The site on endoribonuclease L-PSP poses a mixed chemical problem. Acidic and basic side chains lie close together, beside exposed hydrophobic groups and a glycine-containing loop, so a binder has to accommodate charges of both signs while covering nonpolar surface.

Target sequence: MTIKRYGVNEAKGSGRQALPFAKATEADGWLYVSGQTPMVEGEVIDGGIVPQAHQAISNMISIVEAAGYSVADIMRVGVWLDDPRDFWSFNKIFAQYFGDHPPARACVQSAMVVDCKVEVDCIAFRKTT

Starting binder sequence: MTPETKAEFVAAVAAHFRPQLEALPLSDEERARALRRIERRARDDYDDLQENPEEIGLSPEEWLERSREYGERSSESFVERLAR

All structures here are modelled, and every verdict on binding is a prediction drawn from them, not a measurement.

The binder is an 84-residue helical miniprotein that meets the target mainly through helix 2, helix 3 and the loop between them. Each mutant carries one substitution and is compared with the template, meaning the best design so far.

Asp48Gly removes a helix 2 side chain that rests against target Gly48 and Val50 and hydrogen-bonds to the backbone of Ile49 and Val50. Introduced into the binder, it gives a predicted affinity that is compromised. The model no longer places the binder reliably. Loss of the backbone hydrogen bonds is a likely cause, and glycine may also loosen the helix. The starting design remains the template.

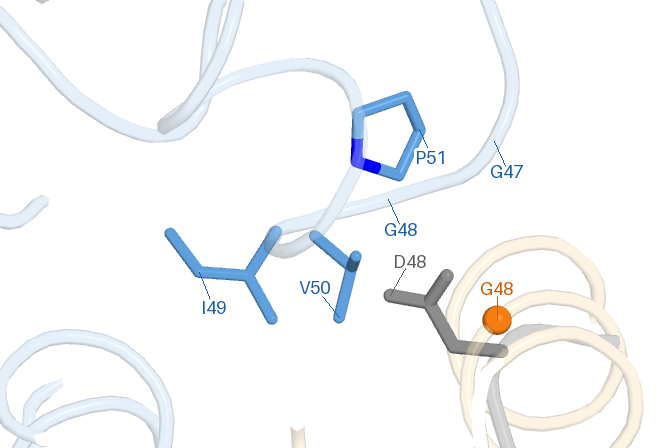
Asp48Gly beside target Gly47 to Pro51, with the old side chain in gray, the new residue in orange and the target in blue. Each close-up shows one of several predicted models, with close polar atoms joined by dashes; the description keeps to bonds found in a majority of the models.

Ile56Val shortens a binder loop residue that leans on target Val50. The binding outlook is likely neutral. Valine only grazes target Val50, Ser89 and Lys92, which suggests that the closer packing of isoleucine contributes little. The substitution is not kept.

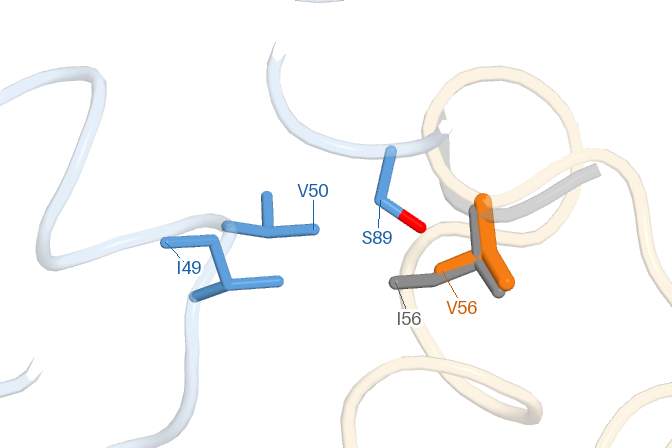
Ile56Val with target Ile49, Val50 and Ser89.

Glu54Asp shortens an acidic side chain in the same loop, at the edge of contact with target Lys92. If you make this substitution, predicted binding stays put. Aspartate is just as marginal to Lys92, and elsewhere binder Phe17 leaves target Arg85 at no evident cost. The template stands.

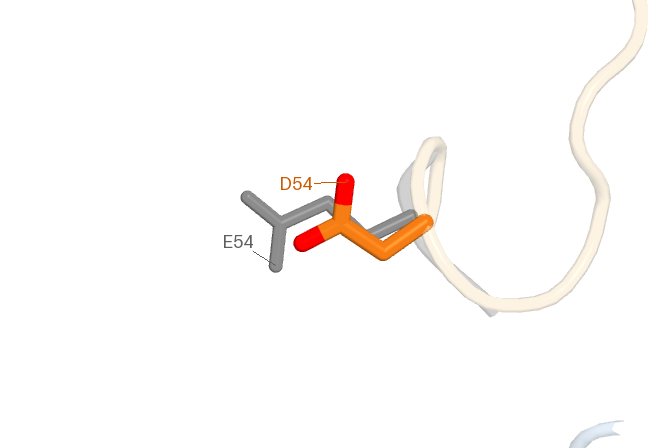
Glu54Asp, with no target residue near enough to draw.

Arg41Lys changes a helix 2 residue that forms salt bridges with target Asp82 and Asp115 but sits near the positive Lys117. Put simply, the binder is predicted to stick more tightly. Lysine pairs with target Asp83 and Asp86 instead and lies against Asp83 and Lys117, though close to the like charge of Arg85. Binder Asp44 also takes over the Lys117 salt bridge from Asp45 and gains packing against target Gly48 and Lys117. This rearranged network probably matches the site's charges better. The mutant becomes the template.

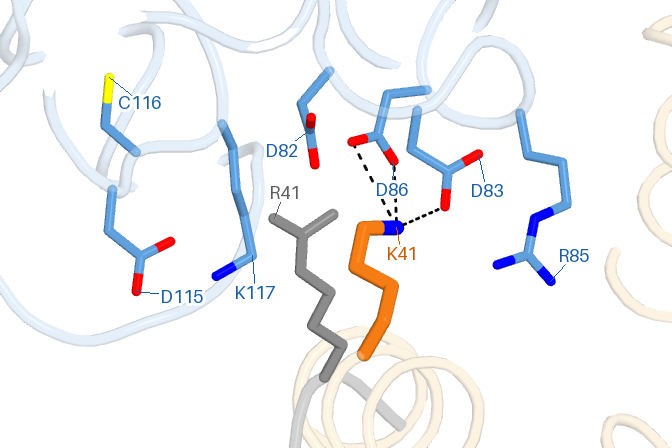
Arg41Lys among target Asp82, Asp83, Arg85, Asp86, Asp115 and Lys117.

Asn52Thr puts a branched side chain at a binder loop position that touches target Val50. Computed affinity turns out much lower, and the substitution is dropped. No dependable bound arrangement emerges. Branching next to the backbone may disturb a loop shape that asparagine permits, but the contacts alone do not explain so large a loss.

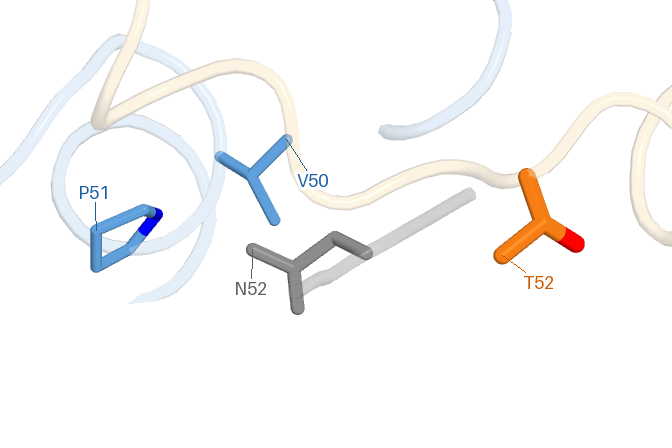
Asn52Thr laid onto the template's pose, with target Val50 and Pro51.

Ser77Thr adds a methyl group to a helix 3 residue that has no lasting contact with the target. In the binder, it gives a predicted affinity that is conserved. Threonine also stays clear of the target, presumably leaving the interface undisturbed. The template keeps serine.

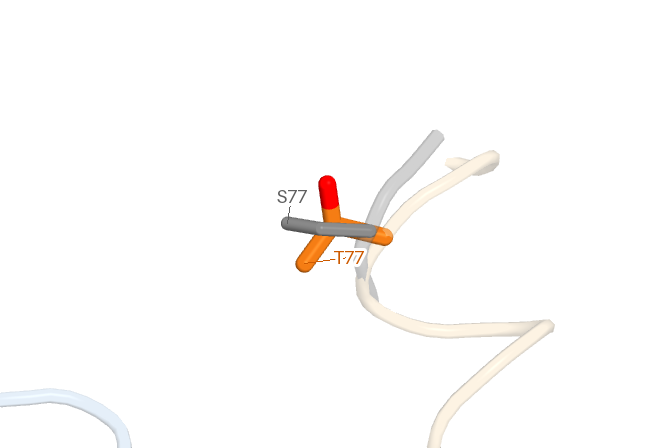
Ser77Thr, with no target residue in drawing range.

Asp48Gly comes up again, now alongside Lys41, with the aspartate still engaging target Gly48, Ile49 and Val50. The predicted outlook for binding is strongly negative. Once more the complex cannot be modelled with confidence, so the new salt bridges apparently cannot make up for this backbone anchor. Asp48 stays.

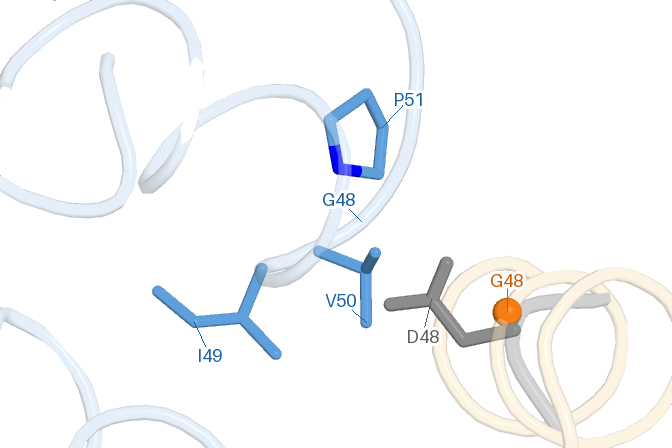
Asp48Gly laid onto the template's pose, with target Gly48, Ile49, Val50 and Pro51.

Asp48Glu keeps the carboxylate that meets the backbone of target Ile49 and Val50, but extends it by a methylene. If you make this change, modelled binding goes down sharply, and the mutant is set aside. Its position on the target is uncertain. Together with the glycine mutants, this suggests that the site needs a hydrogen-bond acceptor at the reach of aspartate, and that charge alone is insufficient.

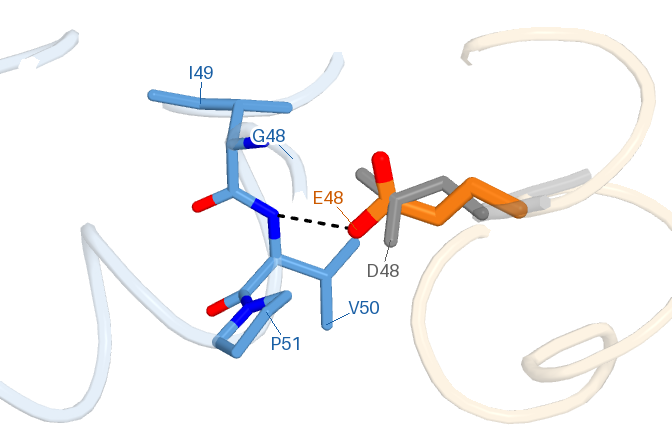
Asp48Glu with target Gly48, Ile49, Val50 and Pro51.

Asp45Asn neutralizes a helix 2 residue lying near the like charge of target Asp86. In plain terms, the binder is expected to stick far less tightly. No convincing complex forms in the model. The contacts do not account for this, since removing a repulsion ought to help. The carboxylate might position binder Lys41, one turn away, but that is conjecture. The template keeps Asp45.

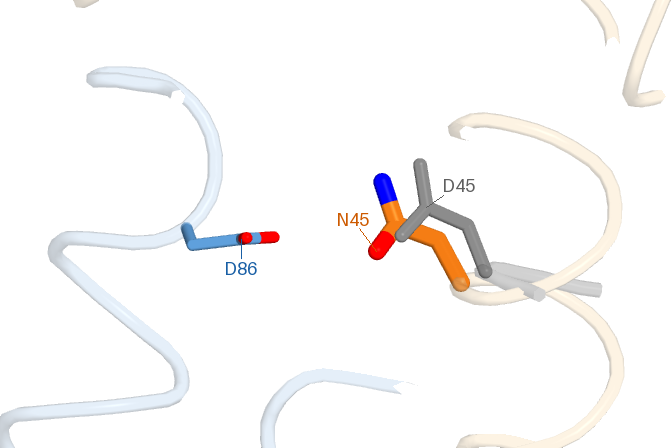
Asp45Asn beside target Asp86.

Arg81Pro replaces a residue near the end of helix 3 that forms a salt bridge with target Asp82, hydrogen-bonds to its backbone and rests on Ala111. Predicted affinity following this substitution is far lower, so it is discarded. The mutant has no well-defined docking position. Proline cannot supply arginine's polar interactions and may distort the helix as well.

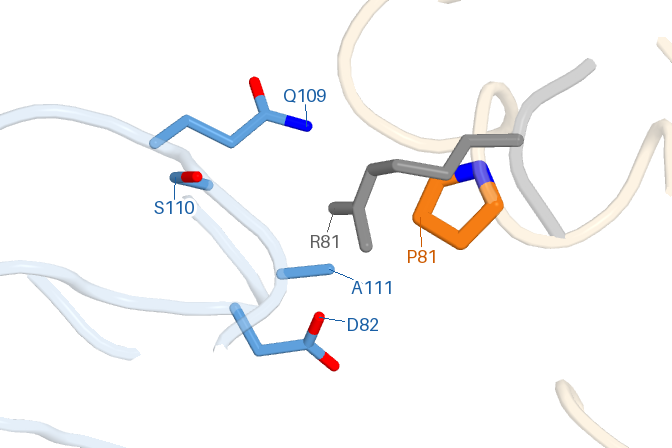
Arg81Pro laid onto the template's pose, with target Asp82, Gln109, Ser110 and Ala111.

Tyr70Phe removes the hydroxyl from a helix 3 residue that lies against target Arg85 and Trp88 and hydrogen-bonds to Trp88. Introduced into the binder, it gives a computed affinity that is greatly improved. The ring now sits on target Pro84 and Arg85. A hydroxyl is costly to strip of water and constrains where a ring can lie, so phenylalanine may settle better onto the proline ring and the arginine's hydrocarbon stem. The template now carries Lys41 and Phe70.

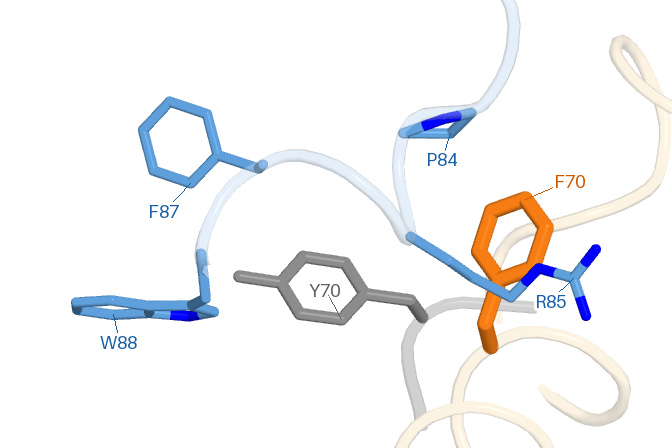
Tyr70Phe with target Pro84, Arg85, Phe87 and Trp88.

Glu54Asn takes the charge off the binder loop residue that skirts target Lys92. The outlook for binding is likely neutral, and the template is unchanged. Asparagine keeps the same glancing contact. As aspartate is also tolerated, neither length nor negative charge seems to matter much here.

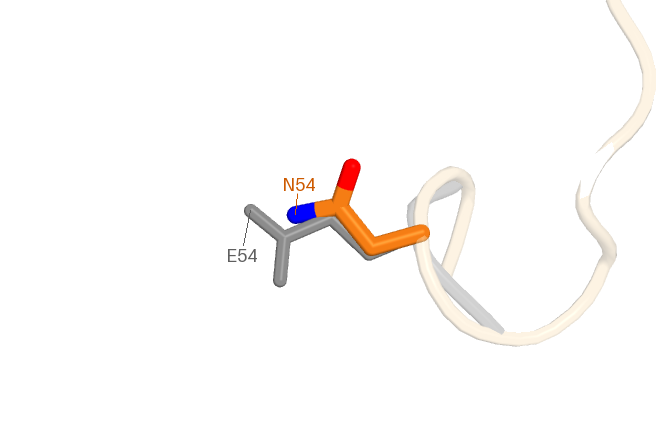
Glu54Asn, with no target residue close enough to show.

Arg81Thr puts a short, neutral side chain in place of the arginine that engages target Asp82 and Ala111. If you make this substitution, predicted binding drops steeply. Threonine loses Asp82 and only brushes Ala111. Helix breaking by proline is therefore unlikely to be the whole story at this position, because both replacements give up the charged, hydrogen-bonded link to Asp82. Arg81 is retained.

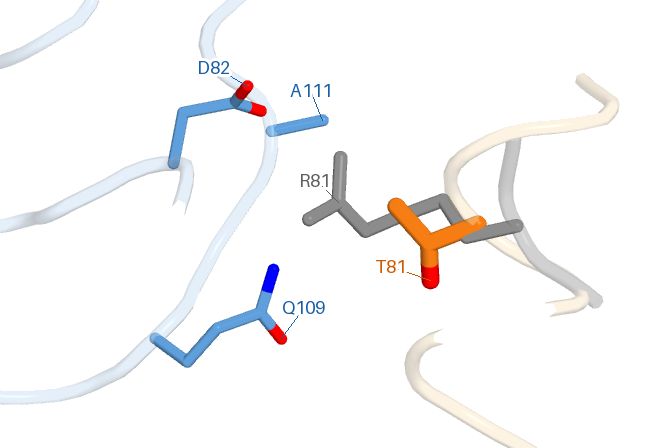
Arg81Thr with target Asp82, Gln109 and Ala111.

Ser77Arg places a long, positive side chain on helix 3, where serine makes no persistent target contact. Put simply, the modelled binder sticks more tightly. Arginine finds no steady partner on the target either, so direct contacts do not explain the gain. Its greater helix propensity, or a longer-range attraction to the target's aspartates, could contribute, and threonine would offer neither. Arg77 joins Lys41 and Phe70 in the template.

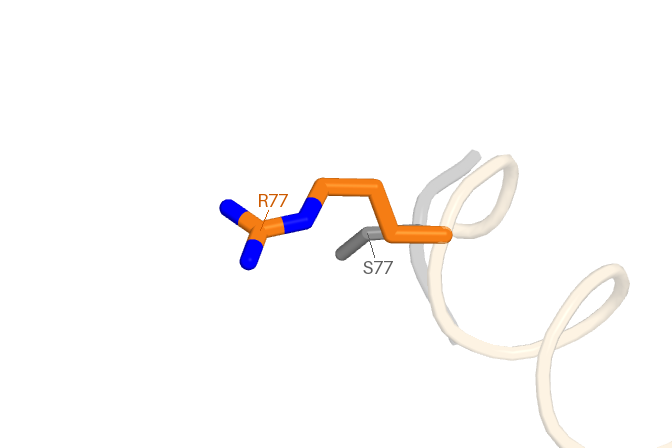
Ser77Arg, with no target residue near enough to appear.

Phe78Val shrinks a helix 3 side chain that covers target Asp83 and Pro84. Computed affinity turns out far lower. Valine makes only faint contact with target Gln109. The binder loop suffers too: Glu55 loses its packing against target His54, Ile56 its backbone hydrogen bond to Ser89, and Leu58 its contact with Trp88. The ring probably helps seat the whole binder, and it stays in the template.

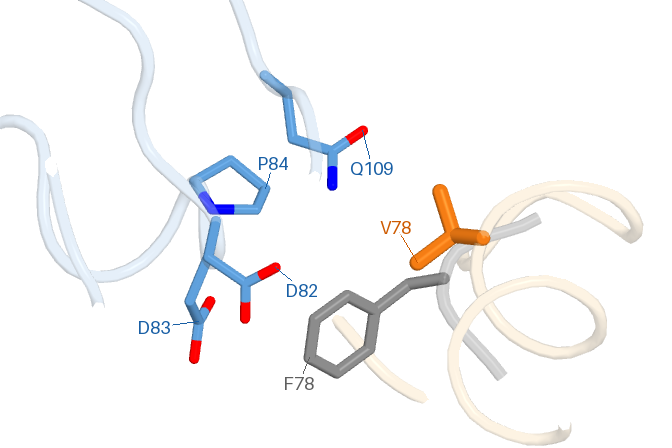
Phe78Val with target Asp82, Asp83, Pro84 and Gln109.

Asp44Asn neutralizes the helix 2 residue that lies against target Gly47, Gly48 and Lys117 and forms a salt bridge with that lysine. In this binder, it gives a predicted affinity that is severely compromised. The model offers no trustworthy placement. Because asparagine is nearly the same size, the lost charge pairing is the likeliest reason. The substitution is not carried forward.

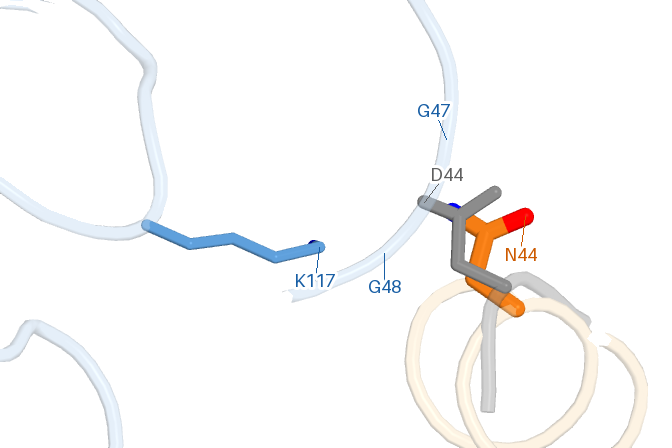
Asp44Asn with target Gly47, Gly48 and Lys117.

Phe78Glu swaps the ring over target Asp83 and Pro84 for a carboxylate. The computed binding outlook is strongly negative, and the template stands. Glutamate hydrogen-bonds to target Gln109, but binder Asp44 loses its packing against target Gly48, Ile56 its backbone bond to Ser89, and Arg81 its contact with Ala111. Repulsion from nearby aspartates may add to the cost, although the similar result with neutral valine points to lost ring packing as the shared cause.

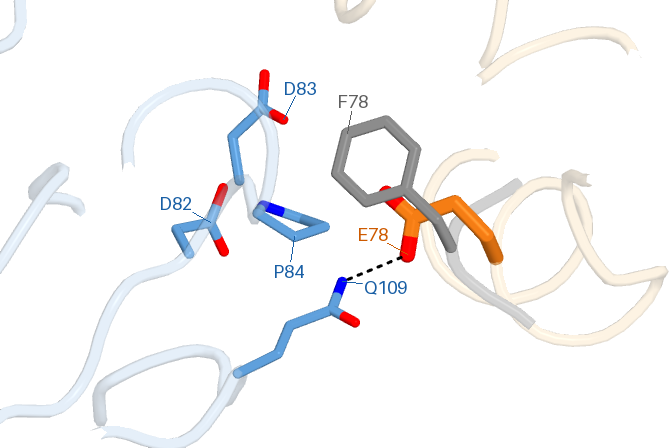
Phe78Glu with target Asp82, Asp83, Pro84 and Gln109.

The best design overall combines Arg41Lys, Tyr70Phe and Ser77Arg, and is predicted to bind far better than the starting binder, with a confidently modelled interface.

Final binder sequence: MTPETKAEFVAAVAAHFRPQLEALPLSDEERARALRRIERKARDDYDDLQENPEEIGLSPEEWLERSREFGERSSERFVERLAR

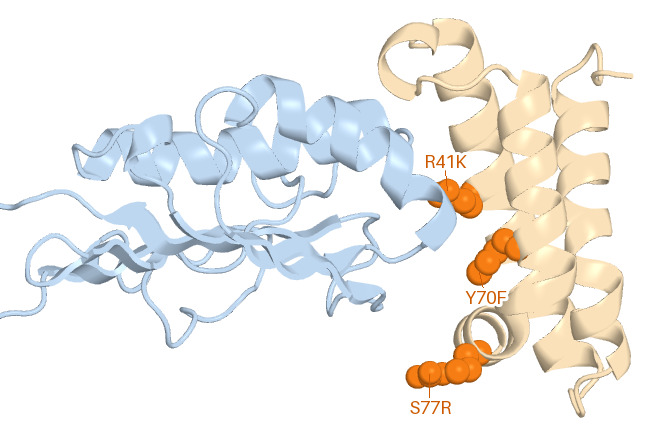
The final complex, with the target in pale blue, the binder in pale orange and the side chains changed by Arg41Lys, Tyr70Phe and Ser77Arg as orange spheres.

Against this target, the predictions favor precisely placed charges on binder helix 2. Lys41 pairs with target Asp83 and Asp86, Asp44 pairs with target Lys117, and Asp48 meets the backbone of target Ile49 and Val50. Binder Asp45 and the loop residue Asn52 are also worth keeping, although their contacts do not show why.

On helix 3, the predictions favor nonpolar aromatic rings at positions 70 and 78, covering the target stretch from Asp83 to Arg85, and an arginine at 81 that reaches target Asp82. Arginine is also preferred at 77, apparently for an indirect reason. Binder loop positions 54 and 56 tolerate the modest changes tried.

The choices to avoid, by these predictions, are neutralizing binder Asp44 or Asp45, removing or lengthening the Asp48 side chain, threonine at 52, a ring hydroxyl at 70, a small or acidic residue at 78, and a short, uncharged residue at 81. At the central positions, a difference as small as one methylene or one hydroxyl can shift predicted binding a long way.